# Designing a minibinder for ribonuclease VapC

The target is ribonuclease VapC from Acidobacteriota.

Target sequence: MAEHAEVLVDSSVWVDYFNGEDEAVERLNFLIHGARILVCGQIRQEVLQGSRDEKAFAKVEKQMALWESIPEEPADFTEAAHLFARLRWKGMTIPPSDCLIAAVAIRKNLLLYTSDADFDEIPRLRRYKP

Starting binder sequence: QLIFFRQKGLSPEELIKAVKAKLKKLLKIFLIQFDLIMDNLEKKGASKKEIRKKKKRFLRFFKKFFTKFFRKFLRQFYARQ

All structures here are generated by a model, and the effects on binding are predicted from them rather than measured.

## Contacts along the two helices

The first design changes Ile37Val in the binder's first helix and is expected to enhance affinity. Both side chains rest against target Gly20, so removing a carbon preserves the local contact. Elsewhere, binder Gln33 now hydrogen-bonds to the backbone of target Tyr17, and binder Arg6 reaches target His4. The smaller valine may let the helix settle more comfortably. This becomes the best design so far.

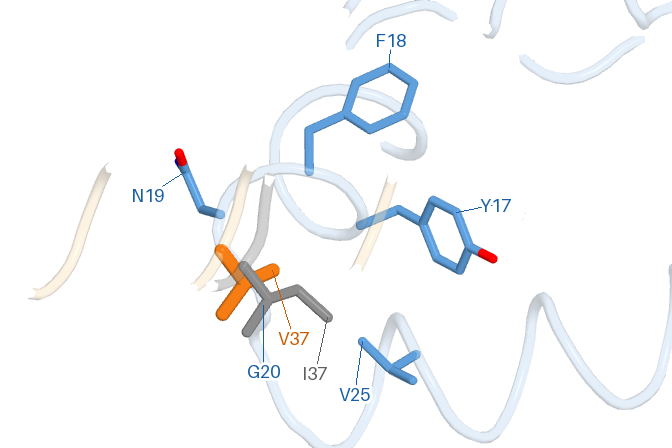
Ile37Val beside target Tyr17, Phe18, Asn19, Gly20 and Val25, with the old side chain gray, the new one orange and the target's residues blue. Only one of the repeated predictions is pictured each time, with dashes for its possible hydrogen bonds; the description keeps to bonds found in a majority of the models.

With Phe65Tyr/Phe70Leu in the second helix, the binder is far less likely to bind, by the model. Phe65 lies against target Asn29, Ile32 and His33, whereas tyrosine keeps Asn29 and trades the other two for target Phe30. The binder's own Phe30 also leaves target Asn29. Position 70 has no stable contact with either side chain. The added hydroxyl may displace the ring at 65, but this pair cannot separate the two effects, and neither change is kept.

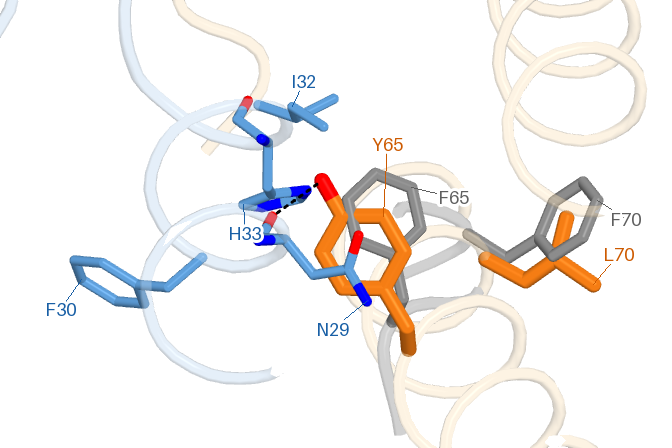
Phe65Tyr/Phe70Leu, shown with target Asn29, Phe30, Ile32 and His33.

Leu36Ile/Phe58Leu is expected to enhance affinity greatly. In the first helix, Ile36 retains leucine's contacts with target Phe18, Lys59 and Val60 and adds Gln63. In the second, Leu58 packs against target Val25, which the phenylalanine only grazed. Binder Gln33 and Val37 both gain contact with target Phe18, and binder Lys54 with target Gly20, although binder Ile32 loses target Lys59. The reshaped hydrophobic side chains appear to seat both helices more snugly, though neither can be credited alone. Both join Val37 in the best design so far.

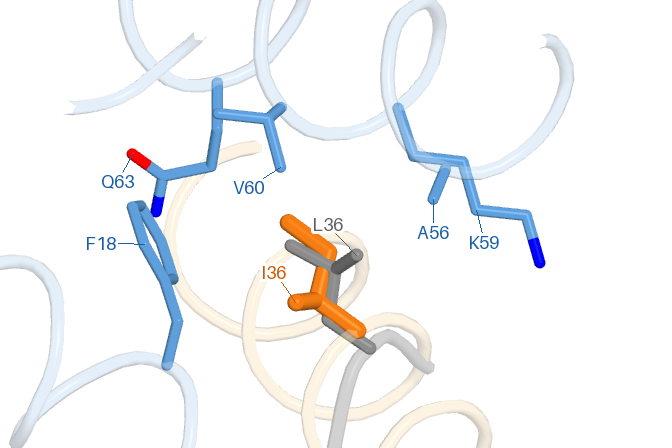
Leu36Ile among target Phe18, Ala56, Lys59, Val60 and Gln63.

## The first helix and the N-terminal loop

Phe34Thr is expected to reduce affinity and is dropped. Neither residue makes lasting contact with the target, yet binder Phe30 loses target Asn29 and binder Gln33 loses target Phe18. The effect is presumably indirect: the ring may support the binder's fold, and threonine is both smaller and less favorable in a helix.

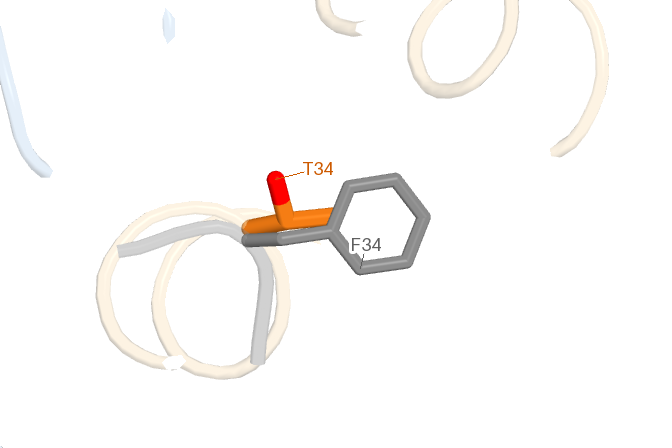
Phe34Thr, with no target residue near enough to draw.

Predicted affinity is essentially unchanged by Phe5Gln in the binder's N-terminal loop. Neither side chain holds onto the target, and the loss of packing between binder Arg57 and target Asp22 has no evident cost. Phe5 stays.

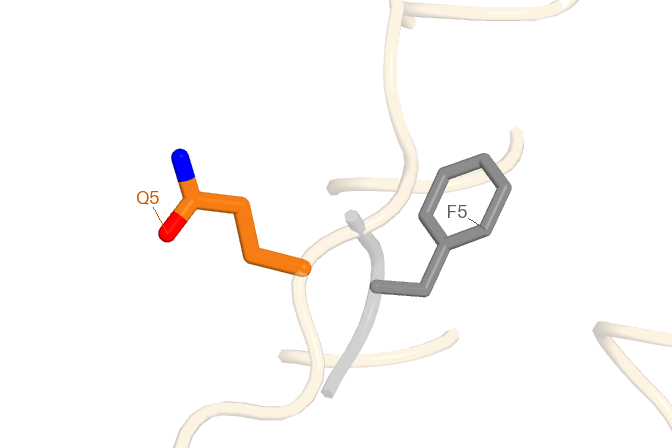
Phe5Gln, with no target residue within drawing range.

By the model, Ile36Tyr makes the binder less likely to bind. Tyrosine still touches target Phe18, Lys59 and Val60, but exchanges Gln63 for Ala56. Its neighbors suffer too: binder Gln33 and Val37 lose target Phe18, and binder Asp35 no longer packs against target Lys59. A bulky ring probably props the helix away from a surface that suits a compact side chain, so Ile36 remains.

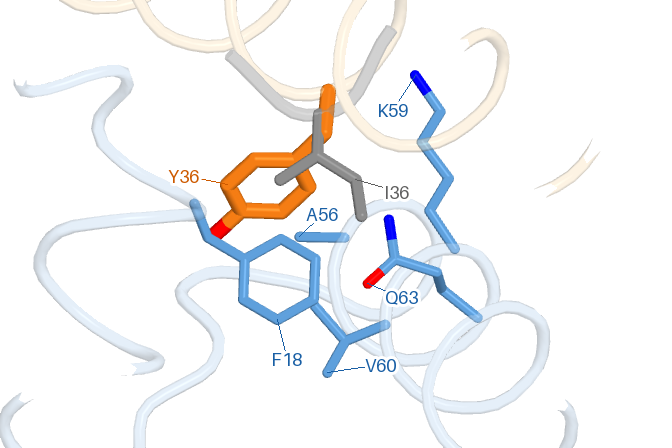
Ile36Tyr with target Phe18, Ala56, Lys59, Val60 and Gln63.

## The second helix near target Ile32

The combination Arg52Glu/Phe65Tyr is expected to reduce affinity. Binder position 52 reverses its charge but has no persistent target contact before or after. Tyr65 again gives up target Ile32 for Phe30, this time keeping His33 and hydrogen-bonding to it through its own backbone. Binder Phe30 again loses target Asn29, and binder Lys25 stops packing against target Leu66. The recurring pattern casts suspicion on the tyrosine, and the pair is set aside.

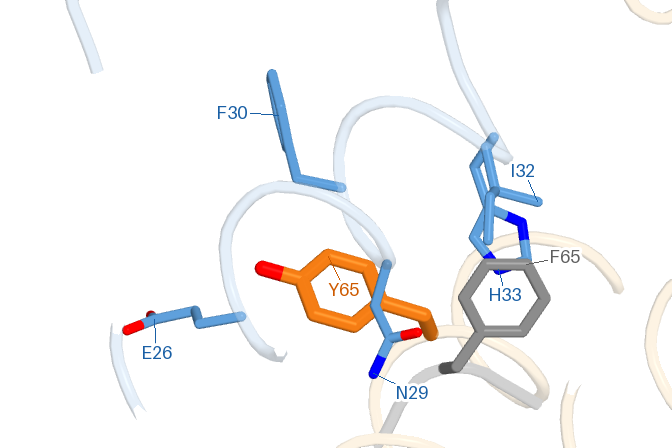
Phe65Tyr beside target Glu26, Asn29, Phe30, Ile32 and His33.

## Polar contacts and the edges of the interface

A reduction in affinity is expected from Asn40Met. In the first helix, Asn40 hydrogen-bonds to target Asn19 and to the backbone of target Phe18. Methionine cannot reproduce those bonds and merely leans on Asn19, while binder Gln33 and Val37 lose target Phe18 and binder Lys54 stops packing against target Gly20. The short amide seems to anchor this stretch of helix, and it is retained.

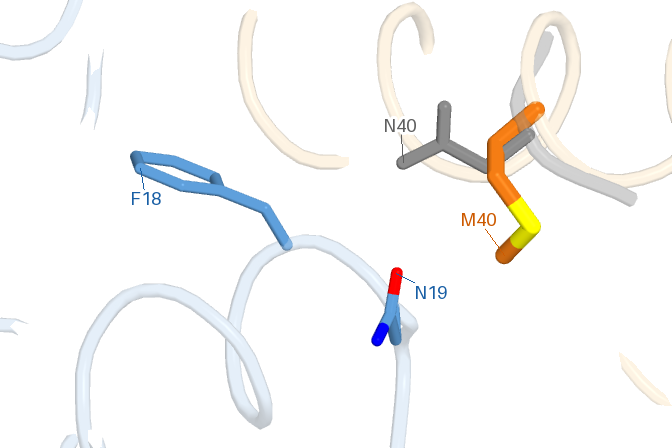
Asn40Met next to target Phe18 and Asn19.

Gln1Met/Phe5Gln leaves the binder about as likely to bind, by the model. Gln1 brushes target Ala35, Met1 just as lightly brushes target Ile32 and His33, and position 5 stays free. Such glancing contacts probably contribute little, and the changes are not adopted.

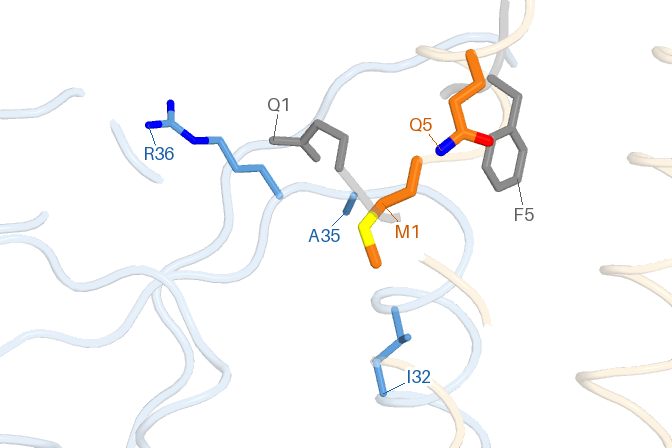
Gln1Met/Phe5Gln, drawn with target Ile32, Ala35 and Arg36.

Phe5Gln/Phe65Tyr lowers the modelled likelihood of binding and is discarded. Gln5 now touches target His4, while Tyr65 once more swaps target Ile32 for Phe30 and binder Phe30 separates from target Asn29. Because Phe5Gln alone makes little difference, the tyrosine is the likely cause. Even one hydroxyl appears enough to move the ring off its hydrophobic partner.

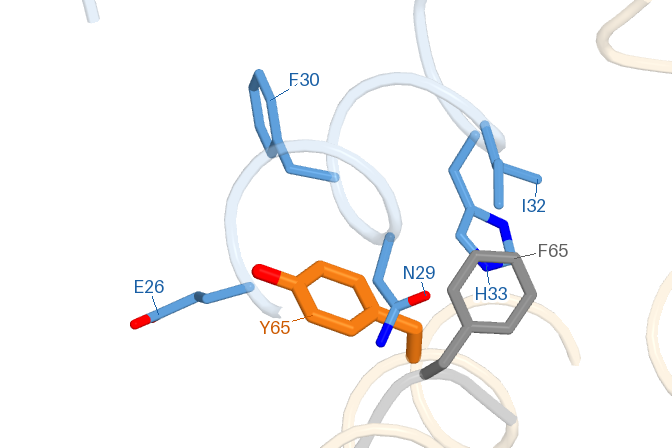
Phe65Tyr and the surrounding target residues Glu26, Asn29, Phe30, Ile32 and His33.

No appreciable change in affinity is expected from Gln1Met/Arg6Asn. Methionine skims target Ala35 as glutamine does, and neither residue at position 6 has a steady partner. The earlier contact between binder Arg6 and target His4 is already absent from the best design so far, which stays as it is.

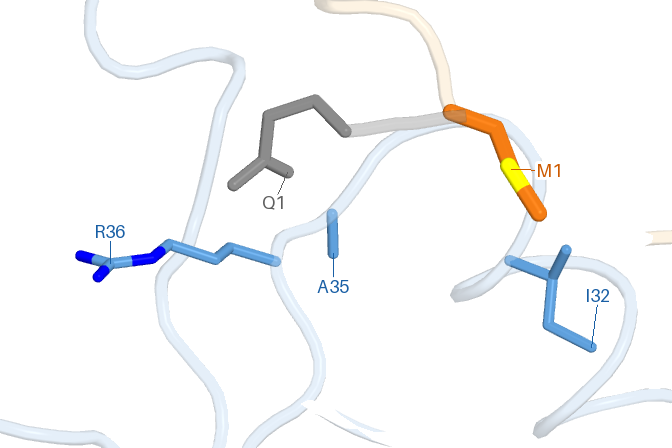
Gln1Met near target Ile32, Ala35 and Arg36.

## Hydrogen bonds along the first helix

Ile29Met/Asn40His is expected to reduce affinity sharply. Met29 keeps isoleucine's packing against target Leu66 and Trp67 and adds target Ile32, but the bond from its backbone to target Gln63 disappears. His40 still hydrogen-bonds to target Asn19 but loses the bond to the Phe18 backbone, as methionine does. Binder Gln33, Ile36 and Val37 each shed a contact as well. Disturbing two well-separated attachment points may loosen the whole helix, although the share of each change is unknown. Neither is kept.

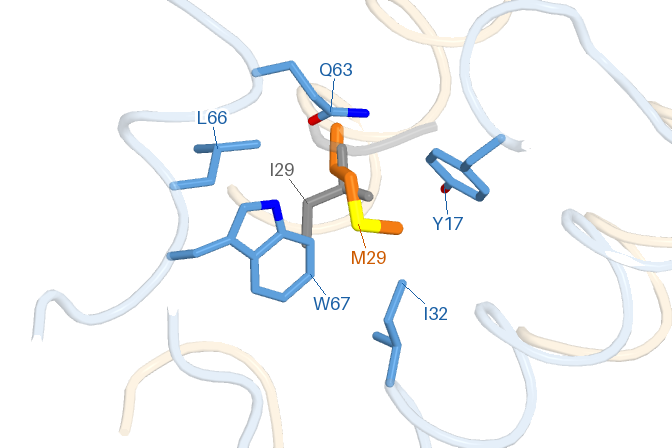
Ile29Met among target Tyr17, Ile32, Gln63, Leu66 and Trp67.

## Surface positions and the rim of the site

With Lys49Glu, expected affinity holds steady. This position in the second helix does not engage the target with either charge, and no contacts shift elsewhere. Lys49 remains.

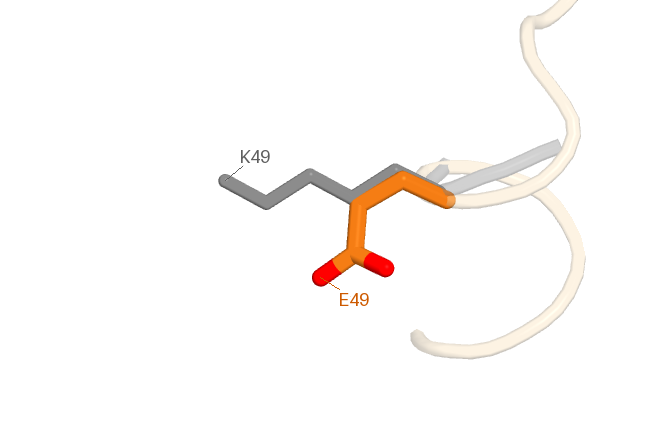
Lys49Glu, with no target residue close enough to show.

Ile3Lys/Gln33His has little effect on the predicted likelihood of binding. Binder position 3 stays clear of the target. The binder's new His33 reproduces glutamine's hydrogen bond to the target Tyr17 backbone and its packing against Tyr17 and Phe18, and also reaches target Val25. Histidine appears to be a workable substitute, but the pair offers no advantage and is not carried forward.

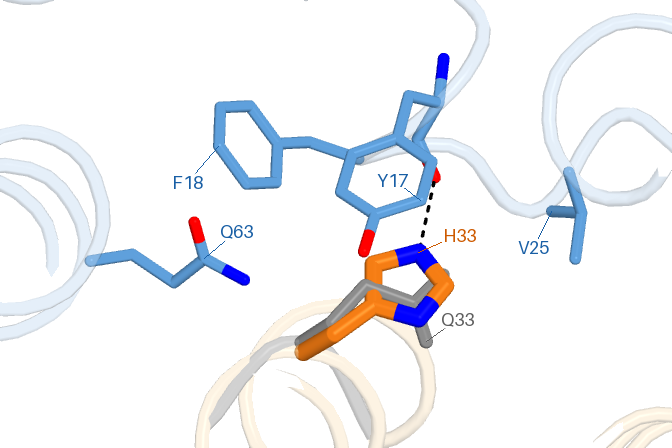
Gln33His beside target Tyr17, Phe18, Val25 and Gln63.

Ile3Tyr is likewise expected to leave affinity about the same. The aromatic ring finds no lasting partner on the target, just as isoleucine finds none, so Ile3 stays.

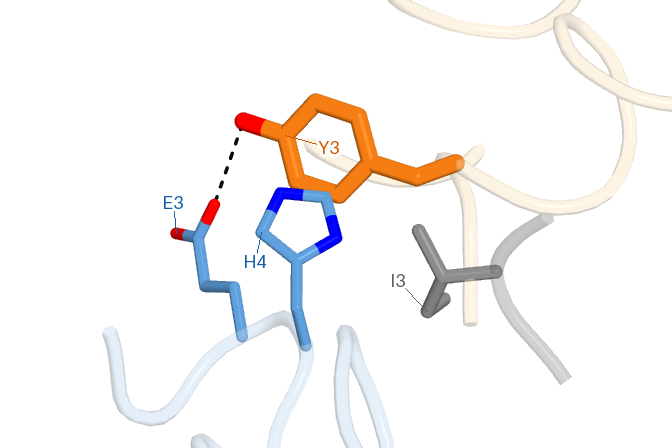
Ile3Tyr near target Glu3 and His4, with the old binder superimposed on the new pose.

The design carrying Arg6Asn/Asp35Trp is neither clearly more nor less likely to bind, by the model. Position 6 remains unengaged. Trp35 replaces aspartate's salt bridge to target Lys59 with broader packing across target Lys55, Ala56 and Lys59. Meanwhile, binder Lys54 loses its salt bridge to target Asp22, binder Ile36 loses target Gln63, and binder Asp39 comes near the like-charged target Asp53. The added packing may simply offset these costs, and the pair is not adopted.

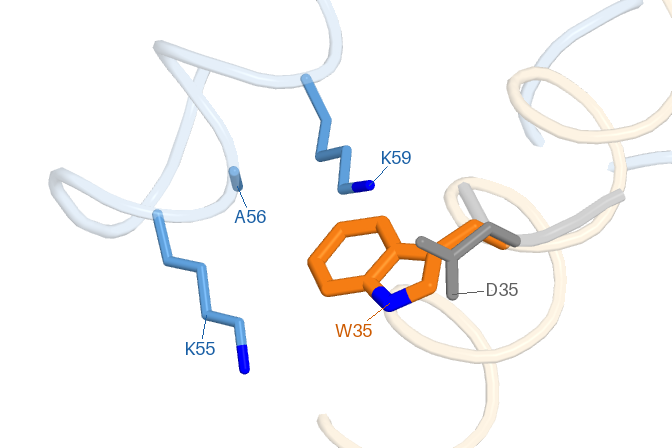
Asp35Trp alongside target Lys55, Ala56 and Lys59.

Gln33Thr makes no real difference to expected affinity. Threonine still packs against target Tyr17 but gives up the bond to its backbone and the contact with target Phe18. It instead hydrogen-bonds to target Gln63, which loses its bond to the backbone of binder Ile29. This position evidently allows more than one polar arrangement, so the Phe18 contact that it loses in other designs is unlikely to explain their outcomes alone. Gln33 is retained.

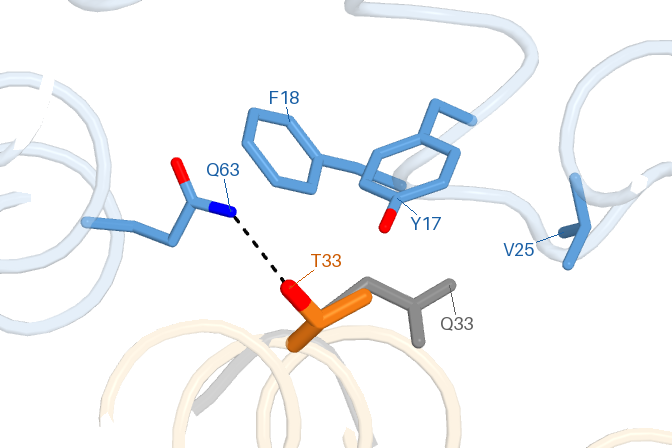
Gln33Thr with target Tyr17, Phe18, Val25 and Gln63.

For Ile3Lys/Lys43Ala, the modelled chance of binding is about the same. Position 3 again makes no contact. Alanine removes the salt bridge from binder Lys43 to target Asp53 and packs against target Arg52, which also gains a hydrogen bond from binder Asn40. The salt bridge may be worth little at this edge, or the new contacts may compensate. Neither change is kept.

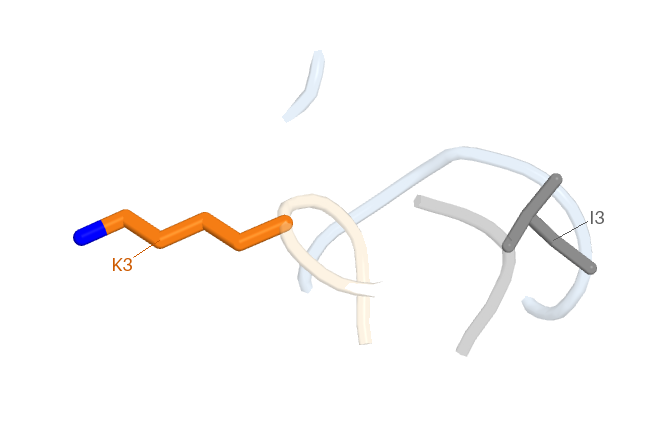
Ile3Lys with the old binder superimposed on the new pose and no target residue near enough to draw.

## What VapC wants from a binder

The best design overall carries Leu36Ile/Ile37Val/Phe58Leu. By the model, it is far more likely to bind than the starting design, and its interface is predicted with confidence.

Final binder sequence: QLIFFRQKGLSPEELIKAVKAKLKKLLKIFLIQFDIVMDNLEKKGASKKEIRKKKKRLLRFFKKFFTKFFRKFLRQFYARQ

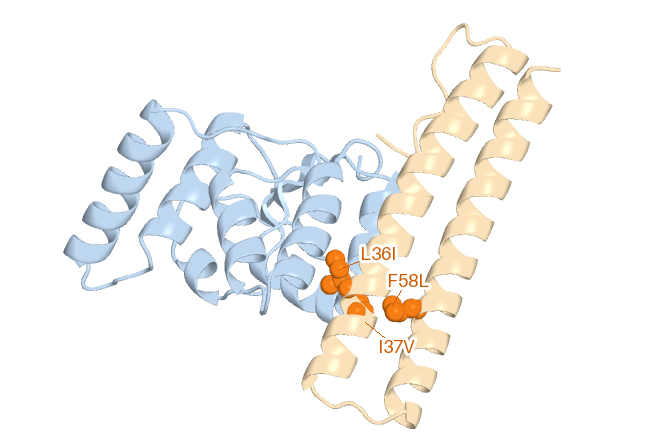
The whole final complex, with the target pale blue, the binder pale orange and the side chains that differ from the start as orange spheres.

The predictions favor compact hydrophobic side chains at the center: binder Ile36 against target Phe18 and Val60, Val37 against target Phe18 through Gly20, and Leu58 against target Val25. They also favor Phe65 against target Ile32, and a short amide at position 40 that bonds to target Asn19 and the Phe18 backbone. Binder Ile29, resting on target Leu66 and Trp67, is prudent to keep, though it is never changed alone.

Around this center, binder Asp35 and Asp39 pair with target Lys59, binder Lys54 and Arg57 with target Asp22, and binder Lys64 with target Glu26. Not every salt bridge appears essential, since designs lacking those at 35 or 43 fare about equally. Position 33 accepts several polar side chains, and the N-terminal loop and position 49 tolerate the changes tried.

The predictions argue against tyrosine at 36 or 65, against replacements at 40 that forfeit the bond to the target backbone, and against threonine in place of Phe34, a residue that seems to matter without touching the target.